Nanobody substitutions against a bacterial NAD(P)H-binding protein

The target is a bacterial NAD(P)H-binding protein, or possibly one domain of it: MWHVVWCHHKSIIKAMKELGVCRLIDWATPSVHYSKDARSLITIVPGILAGIAFPKAKKEIIAIADAIQSGNLDWTIVRFLAPKDTPYTGKVKVGFGDKKMSFNIAREDIAAFMVKQVESSEYMHSMPIIGS

The starting nanobody, numbered sequentially along its chain, is: DVQLQESGGGSVQAGGSLTLSCTASGLSSRILATGWYRQAPGKERELIATILNGRSIPYKDSVQGRFIITRDNTGDNTKSTVTLQMNRLKPEDTAVYYCNTYHLRTGGQTWGQGTRVTVSS

The predicted pose of the binder on its target:
């Protein structure tokens, strides 16, 4: 999985800096808000539902996102909600609540998008929302 | 899939009122969140009102106190109607208004085609 568990984040960031690794690609859900998000159903509804159904999980993912942002690495946090075992499409919609999309998205499409971020600066210090 | 029908747009003098309607068919209102957006000429589309499980979410500041979003479920579980009551309209409210639904289980969205509201001075 393409994420860092909170209980190891500070140790992992320290080790990455000592090895000269500056690029971190991780994931979250749209429950984690980003300062450049448009006000939309995509950026509002998931957080409300998570707060009702899974409040501890919501707090945990927010704390992880905060730790990544404070770590001074070249981070990107990819936000998605509904990974599916459907076929790879190569067609990922990317936005900040301003794009029409479904949160149903193929797992291989998520993986391909995250791998592309390794050498891309397009979403440096940014939290793109992806969907189909 | 959800099908949307918007209605109620038109022209009105400042201070007047209009009611927009958005009827979603194909799914129960209990699994949909509904939002009203508007887009003024040359501006980005903005979310102004949301209803989730019959409960309205705080409105955009510019419409708070003047616009009221409500849901009316018919006896038919395959339809739900969400209305936006717009009171004390101002020329700044002139825009195309769009209904958008969010499926609570899948995150799938459906957009209406928009209805024009013009508020004259």
């Amino acid at each position: 999985m393409w994420h860092v568990v909170w209980c190891h984040h500070k140790s992992i960031i320290k080790a990455m800096k000592e090895l000269g690794v500056c690029r971190l690609i991780d994931w979250a859900t749209p429950s984690v808000h980003y300062s450049k998000d448009a006000r939309s159903l995509i950026t509002i509804v998931p957080g409300i539902l998570a707060g009702i159904a899974f409040p501890k999980a919501k707090k945990e993912i927010i704390a992880i996102a905060d730790a990544i942002q404070s770590g001074n690495l070249d981070w990107t946090i990819v936000r998605f909600l509904a990974p599916k075992d459907t076929p790879y499409t190569g067609k990922v919609k990317v936005g900040f609540g301003d794009k029409k999309m479904s949160f149903n998205i193929a797992r291989e499409d998520i993986a391909a998008f995250m791998v592309k971020q390794v050498e891309s600066s397009e979403y440096m210090h940014s939290m793109p929302i992806i969907g189909s | 899939d959800v099908q949307l029908q918007e209605s109620g747009g038109g022209s009105v003098q400042a201070g007047g009122s209009l009611t927009l309607s958005c009827t979603a068919s194909g799914l129960s209102s209990r699994i949909l969140a509904t939002g009203w957006y508007r887009q003024a000429p040359g501006k980005e589309r903005e979310l102004i009102a949301t209803i989730l499980n019959g409960r309205s979410i705080p409105y955009k500041d510019s419409v708070q106190g003047r616009f009221i979003i409500t849901r009316d479920n018919t006896g038919d579980n395959t339809k739900s109607t969400v209305t936006l009551q717009m009171n004390r309209l101002k020329p700044e409210d002139t825009a195309v208004y769009y209904c958008n639904t969010y499926h609570l289980r899948t995150g799938g969205q459906t957009w209406g085609q928009g209805t024009r509201v013009t508020v004259s001075s």

All structures and effects described here are computed rather than measured, and real binding may differ.

The first candidate is p.Tyr102Leu, in the binder's CDR3, where the tyrosine rests against target Leu41, Val45, Pro46 and Phe103. Where this substitution is made, predicted affinity climbs. Leucine keeps Val45 and Phe103, while binder Leu52 reaches target Leu49 and binder Arg105 gains a backbone hydrogen bond to target Asn104. A smaller, wholly nonpolar side chain probably lets the binder settle better on this hydrophobic patch. The candidate becomes the template, the best design so far and the base for further substitutions.

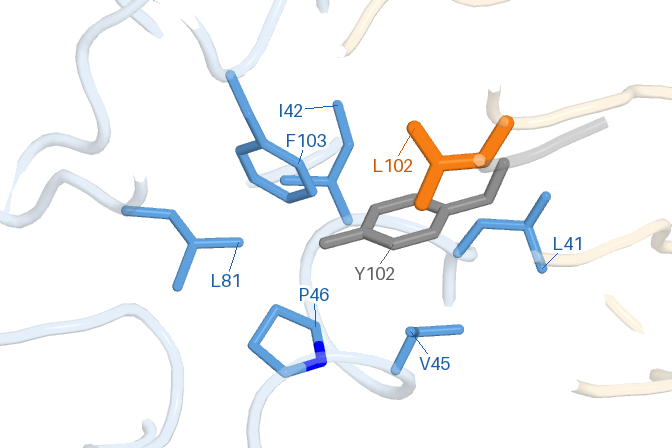
p.Tyr102Leu with target Leu41, Val45, Pro46 and Phe103; the old side chain is gray, the new one orange and the target blue. The close-ups each come from a single predicted structure, whose polar contacts are dashed; the discussion ignores those that don't recur across predictions.

In p.Leu32Gly/p.Gly108Arg, the original CDR1 leucine contacts target Leu49, and the CDR3 glycine grazes target Met101 and Ser102. The prediction is a regression from the template. Gly32 holds no steady contact, and Arg108 reaches no further than glycine did. Binder Ala33 picks up target Val45, but the Arg105 hydrogen bond goes. Losing leucine's hydrophobic contact is a plausible cause, though arginine may contribute.

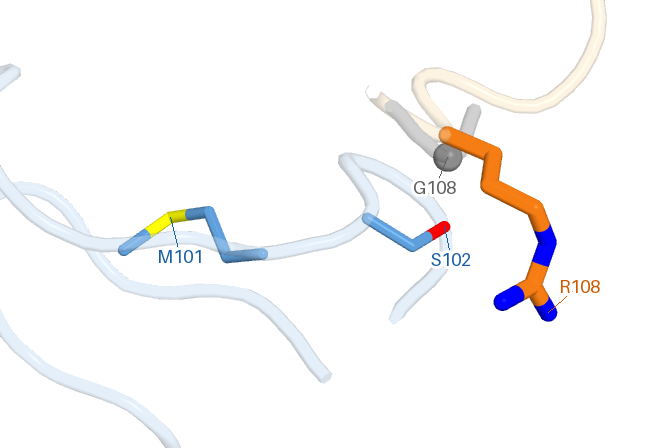
p.Gly108Arg beside target Met101 and Ser102.

Next, p.Gly35Thr/p.Tyr59Leu replaces a CDR1 glycine at the edge of target Leu41 and a CDR2 tyrosine that brushes target Arg39. The variant is annotated as strongly affinity-lowering in the model. No reliable bound arrangement emerges, so there are no new contacts to read. Threonine may crowd the space beside Leu41, but its effect cannot be separated from that of losing the tyrosine.

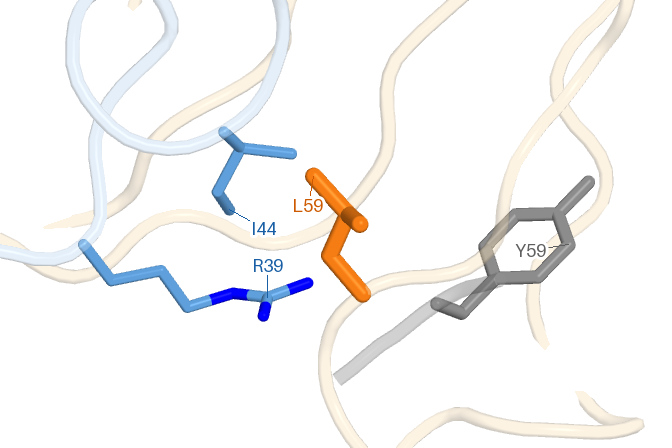
p.Tyr59Leu overlaid on the template's pose, with target Arg39 and Ile44.

Candidate p.Asn100Lys/p.Leu102Tyr changes two CDR3 residues: the asparagine lies against target Leu41, and the leucine against target Val45 and Phe103. With both substitutions, expected affinity falls sharply, and the binder cannot be placed with confidence. Since the starting design docks with Tyr102, suspicion falls mainly on Lys100, which would put a long, charged side chain against a hydrophobic one.

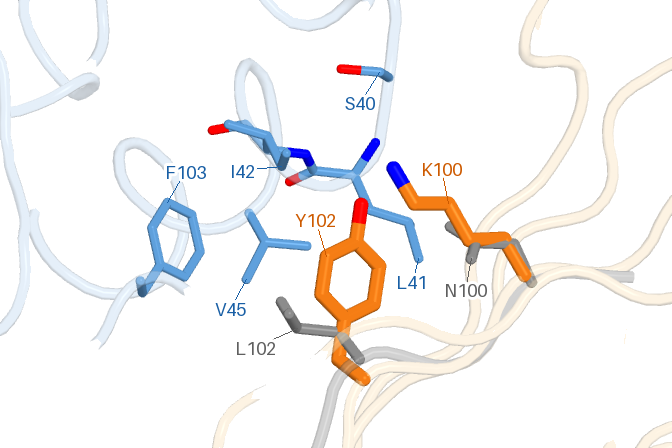
p.Asn100Lys/p.Leu102Tyr overlaid on the template's pose, with target Ser40, Leu41, Ile42, Val45 and Phe103.

The substitution p.Gly35Pro alters only the glycine bordering target Leu41. The computed result is a large regression from the template, with no dependable pose. Here position 35 alone is responsible. Proline restricts the backbone and adds bulk, and like threonine it may not fit where glycine leaves room for Leu41.

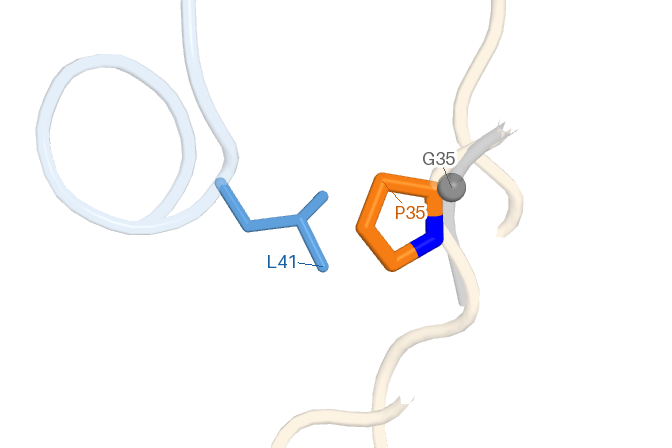
p.Gly35Pro overlaid on the template's pose, beside target Leu41.

In p.Thr101Met, the CDR3 threonine being replaced has only marginal contact with target Leu41. The variant is predicted to be roughly affinity-preserving. Methionine finds no steady partner, which suggests that this side chain points away from the interface. The template stays as it is.

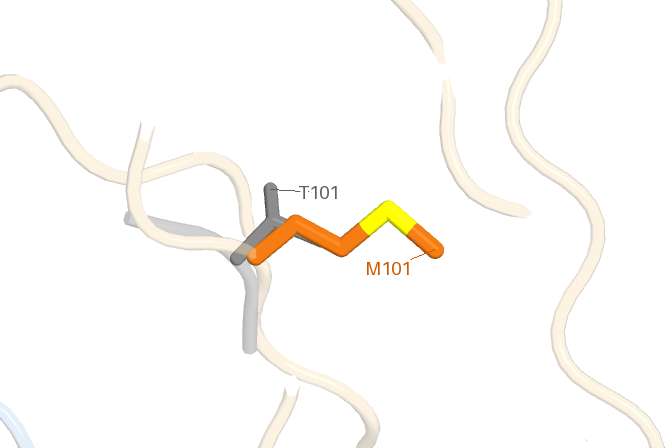
p.Thr101Met, with no target residue close enough to draw.

Candidate p.Thr34Arg/p.Gly107Ser replaces a CDR1 threonine that skims target Leu41 and a CDR3 glycine that hydrogen-bonds to target Phe103, backbone to backbone. Where the pair is introduced, modelled affinity drops steeply, and the placement of the binder becomes uncertain. A side chain at 107 could hinder the close approach of the backbones, or the bulky arginine could disturb CDR1.

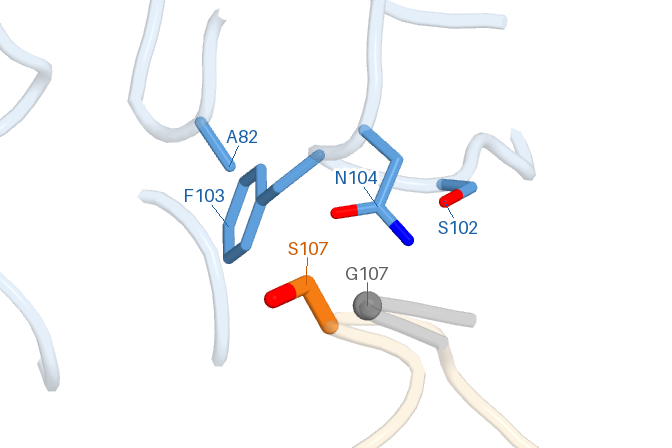
p.Gly107Ser with target Ala82, Ser102, Phe103 and Asn104.

With p.Leu32Phe/p.Gly108Leu, larger hydrophobic residues replace the leucine on target Leu49 and the glycine near target Met101 and Ser102. The model gives a step down from the template. Phe32 makes no lasting contact, and Leu108 only brushes Ser102. Binder Ala33 and Leu104 gain target Val45 and Leu49 respectively, but binder Arg105 and Thr106 lose their backbone hydrogen bonds to target Asn104. The added packing apparently does not make up for a loosened CDR3.

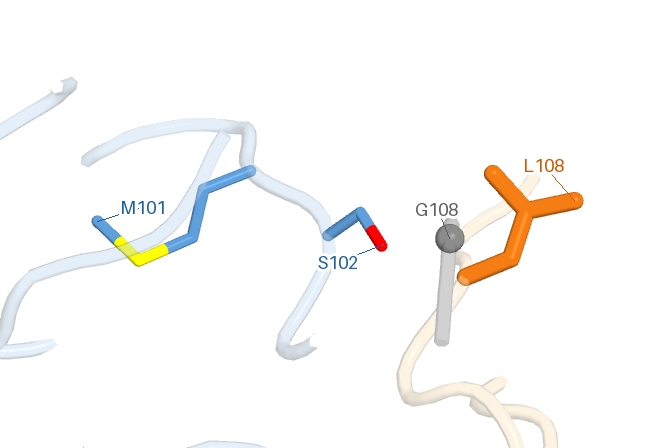
p.Gly108Leu beside target Met101 and Ser102.

Candidate p.Leu32Met/p.Gln109Asp again changes the partner of target Leu49, along with a CDR3 glutamine that lies on target Ile42 and hydrogen-bonds to the backbone of target Met101. It is annotated as affinity-lowering in the prediction. Met32 has no stable contact, and Asp109 only grazes target Lys100 and Met101. Binder Ala33 and Tyr37 gain packing, but Leu52 leaves target Ile48, and the Arg105 and Thr106 bonds to target Asn104 and Ser102, respectively, disappear. Aspartate is shorter and lacks glutamine's hydrogen-bond donor, which may explain part of the loss.

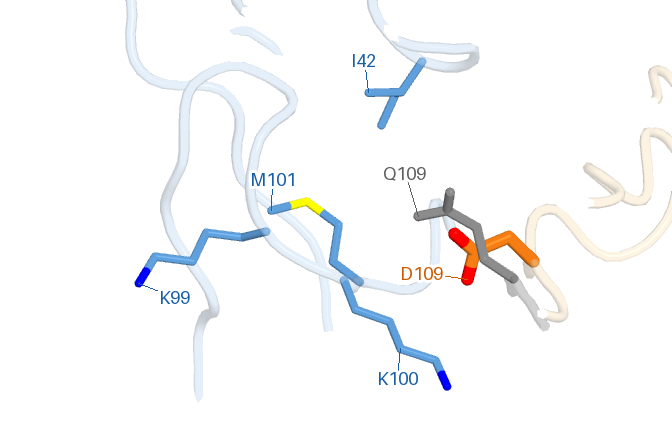
p.Gln109Asp with target Ile42, Lys99, Lys100 and Met101.

In p.Thr106Ile/p.Gly108Pro, the original threonine makes backbone hydrogen bonds to target Ser102 and Asn104, while the glycine sits loosely by target Met101 and Ser102. With these substitutions, predicted affinity slips. Both new residues touch the target only lightly, and the bonds from 106 vanish along with the one between binder Gly107 and target Phe103. New contacts from binder Tyr37 to target Leu41 and binder Leu47 to target Arg39 do not compensate. Either substitution could distort the CDR3 backbone.

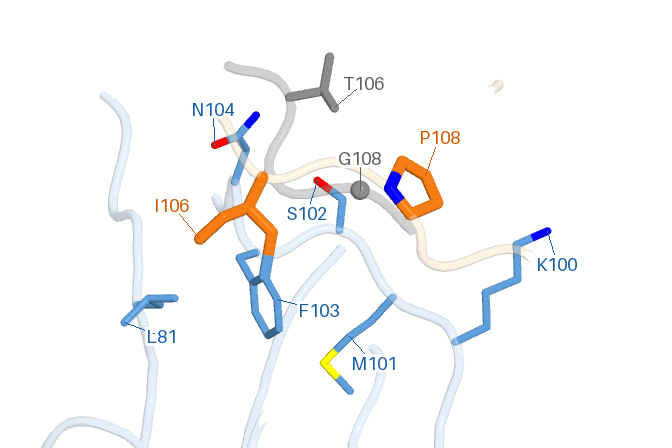
p.Thr106Ile/p.Gly108Pro with target Leu81 and the stretch from Lys100 to Asn104.

Candidate p.Leu52Met/p.Pro58Glu lies in CDR2, where the leucine covers target Val45, Ile48 and Leu49 and the proline has slight contact with target Arg39. The computed outcome is an improvement on the template. Met52 keeps the same helical partners, while Glu58 forms a salt bridge with Arg39 and lies against target Ile44. Binder Leu32 adds target Val45 and Phe103, and Tyr37 adds target Leu41, although Ile57 lets go of target Ile48. The charge pair is the likeliest source of the gain, but neither substitution is tested alone. Both carry forward into the new template.

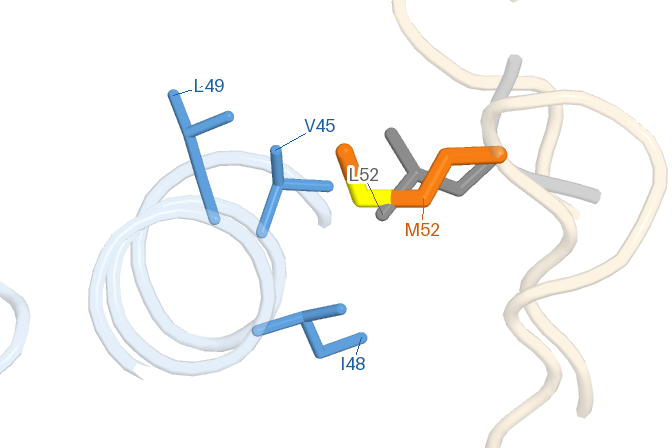
p.Leu52Met with target Val45, Ile48 and Leu49.

The substitution p.Arg105Tyr changes the CDR3 residue that makes a backbone hydrogen bond to target Asn104. The variant is expected to be strongly affinity-lowering. Tyrosine stays near Asn104 without bonding, and binder Leu47 loses its backbone pairing with target Arg39. Arginine may help hold the loop in shape, though the contacts do not fully explain so large an effect.

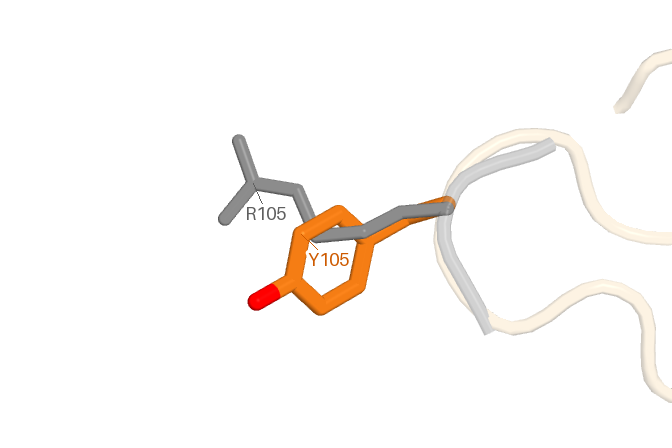
p.Arg105Tyr, with no target residue close enough to draw.

In p.Ile57Thr/p.Gly108Ser, the CDR2 isoleucine has no steady contact in the current template, and the glycine just reaches target Ser102. Where both are replaced, modelled affinity rises. Thr57 is likewise free of the target and Ser108 still only brushes Ser102, so the contacts do not explain the gain. Small polar residues may simply suit these peripheral sites. This candidate becomes the template.

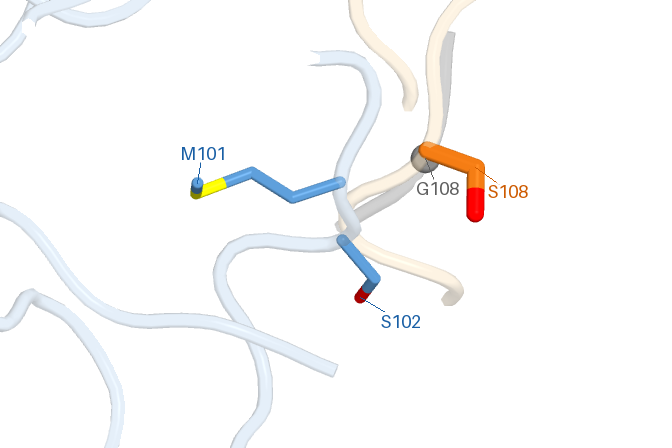
p.Gly108Ser beside target Met101 and Ser102.

Candidate p.Leu32Gly/p.Arg105Lys replaces a leucine that now spans target Val45, Leu49 and Phe103, and the arginine bonded to target Asn104. The prediction is a large regression from the template. Lys105 keeps the backbone hydrogen bond, but Gly32 holds none of leucine's partners, and binder Gly107 loses its bond to target Phe103. The missing hydrophobic contact probably matters, although lysine may also be an imperfect stand-in for arginine.

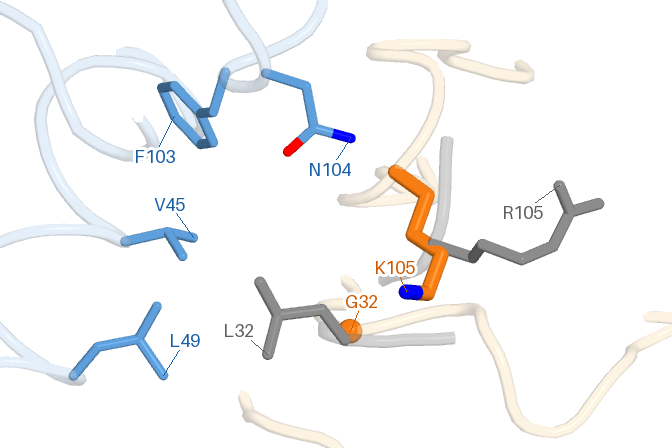
p.Leu32Gly/p.Arg105Lys with target Val45, Leu49, Phe103 and Asn104.

In p.Gly35Val/p.Ser56Met, the glycine borders target Leu41 and the CDR2 serine lightly touches target Ile48 and Ile52. The model marks the variant as strongly affinity-lowering and finds no convincing pose. Valine follows threonine and proline in this respect, suggesting that position 35 has little room for a side chain. The role of Met56 remains unknown.

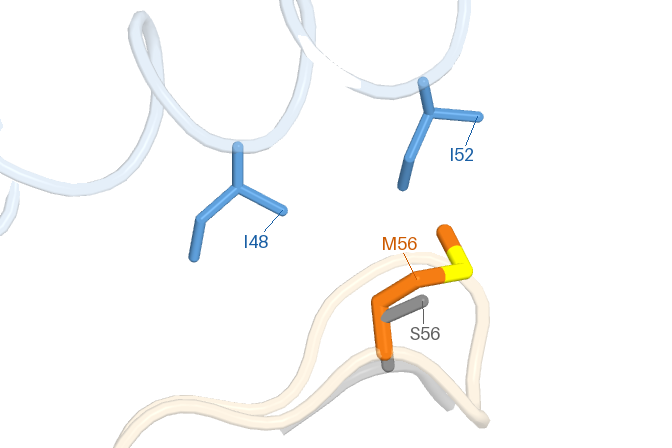
p.Ser56Met overlaid on the template's pose, with target Ile48 and Ile52.

Candidate p.Glu58Asp/p.Gly107Phe changes the glutamate that contacts target Arg39 and Ile44, and the glycine paired with the backbone of target Phe103. With this pair, expected affinity declines. Asp58 keeps the salt bridge and the Ile44 contact, and binder Tyr59 adds a backbone hydrogen bond to Arg39. Phe107 lies against target Ala82, Ser102, Phe103 and Asn104 but gives up glycine's hydrogen bond. Binder Leu32 also loses target Phe103, and Leu102 loses target Leu41. Bulk at 107 is the likelier cause, since it seems to displace these contacts.

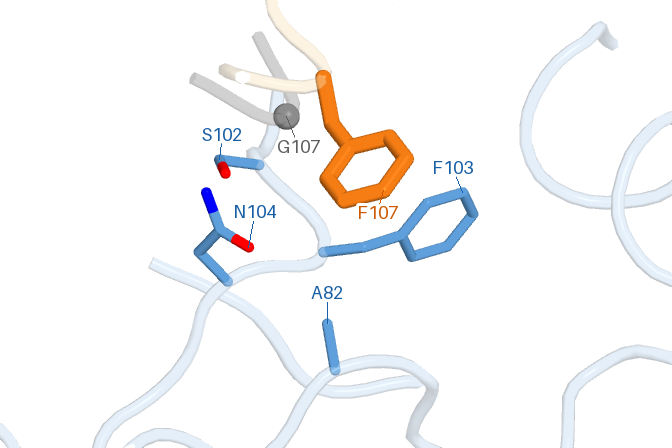
p.Gly107Phe with target Ala82, Ser102, Phe103 and Asn104.

The substitution p.Gln109Lys replaces a glutamine that by now only skirts target Leu41, Ile42 and Met101. The computed result is a regression from the template. Lysine has no steady contact. Binder Leu104 gains hydrogen bonds to target Ser102 and Phe103 and packs against the latter, but Leu32 loses target Val45 and Leu49, and Asn100 loses target Leu41. Together with the aspartate result, this suggests that a charge of either sign fits poorly at this hydrophobic edge.

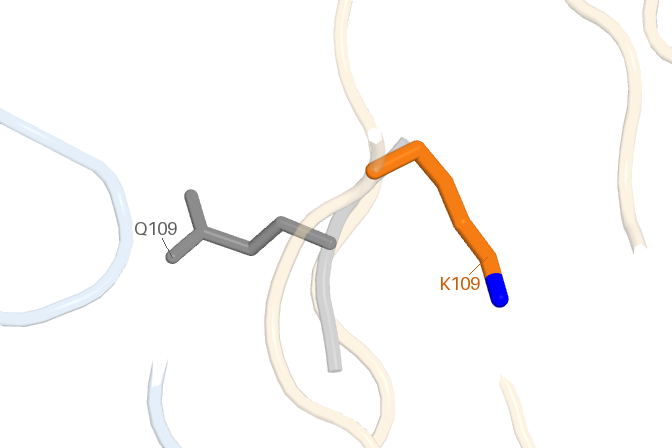
p.Gln109Lys, with the previous binder overlaid on the new pose and no target residue close enough to draw.

The best design overall is p.Leu52Met/p.Ile57Thr/p.Pro58Glu/p.Tyr102Leu/p.Gly108Ser. It is predicted to bind far better than the starting design, with a confidently modelled interface, and its sequence is: DVQLQESGGGSVQAGGSLTLSCTASGLSSRILATGWYRQAPGKERELIATIMNGRSTEYKDSVQGRFIITRDNTGDNTKSTVTLQMNRLKPEDTAVYYCNTLHLRTGSQTWGQGTRVTVSS

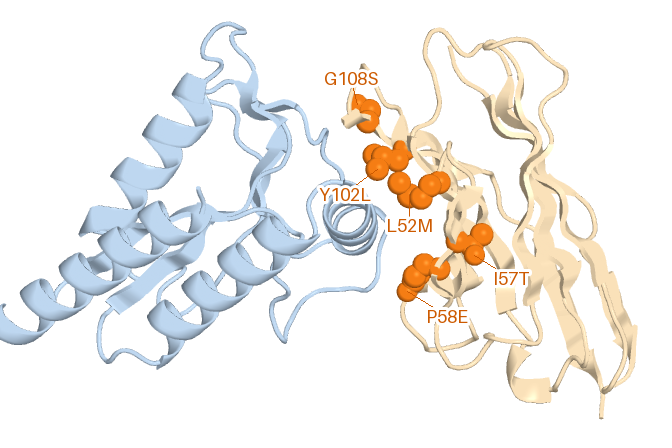
The final complex, with the target pale blue, the binder pale orange and the side chains that differ from the start as orange spheres.

The predictions favor a binder that covers the target's hydrophobic helical face and nearby Phe103 with aliphatic side chains. Binder Leu32 and Leu102 share Val45 and Phe103, while Met52 covers Val45, Ile48 and Leu49. Target Leu41 is surrounded by binder Tyr37, Leu47, Thr50, Asn100 and Leu102. On one side, the model favors an acidic residue at binder position 58 opposite target Arg39, which binder Leu47 and Lys60 also contact. On the other, it favors a CDR3 in which Arg105, Thr106 and Gly107 make backbone hydrogen bonds along target Ser102 to Asn104, with a small residue such as serine at 108.

The changes to avoid, on these predictions, are replacing binder Gly35 or Arg105 and placing a charge at 109. The same probably holds for replacing Leu32 or Gly107, putting lysine at 100, and putting a bulky residue or proline at 108, although these appear only in paired substitutions. Extra packing is not expected to help when it costs the CDR3 hydrogen bonds.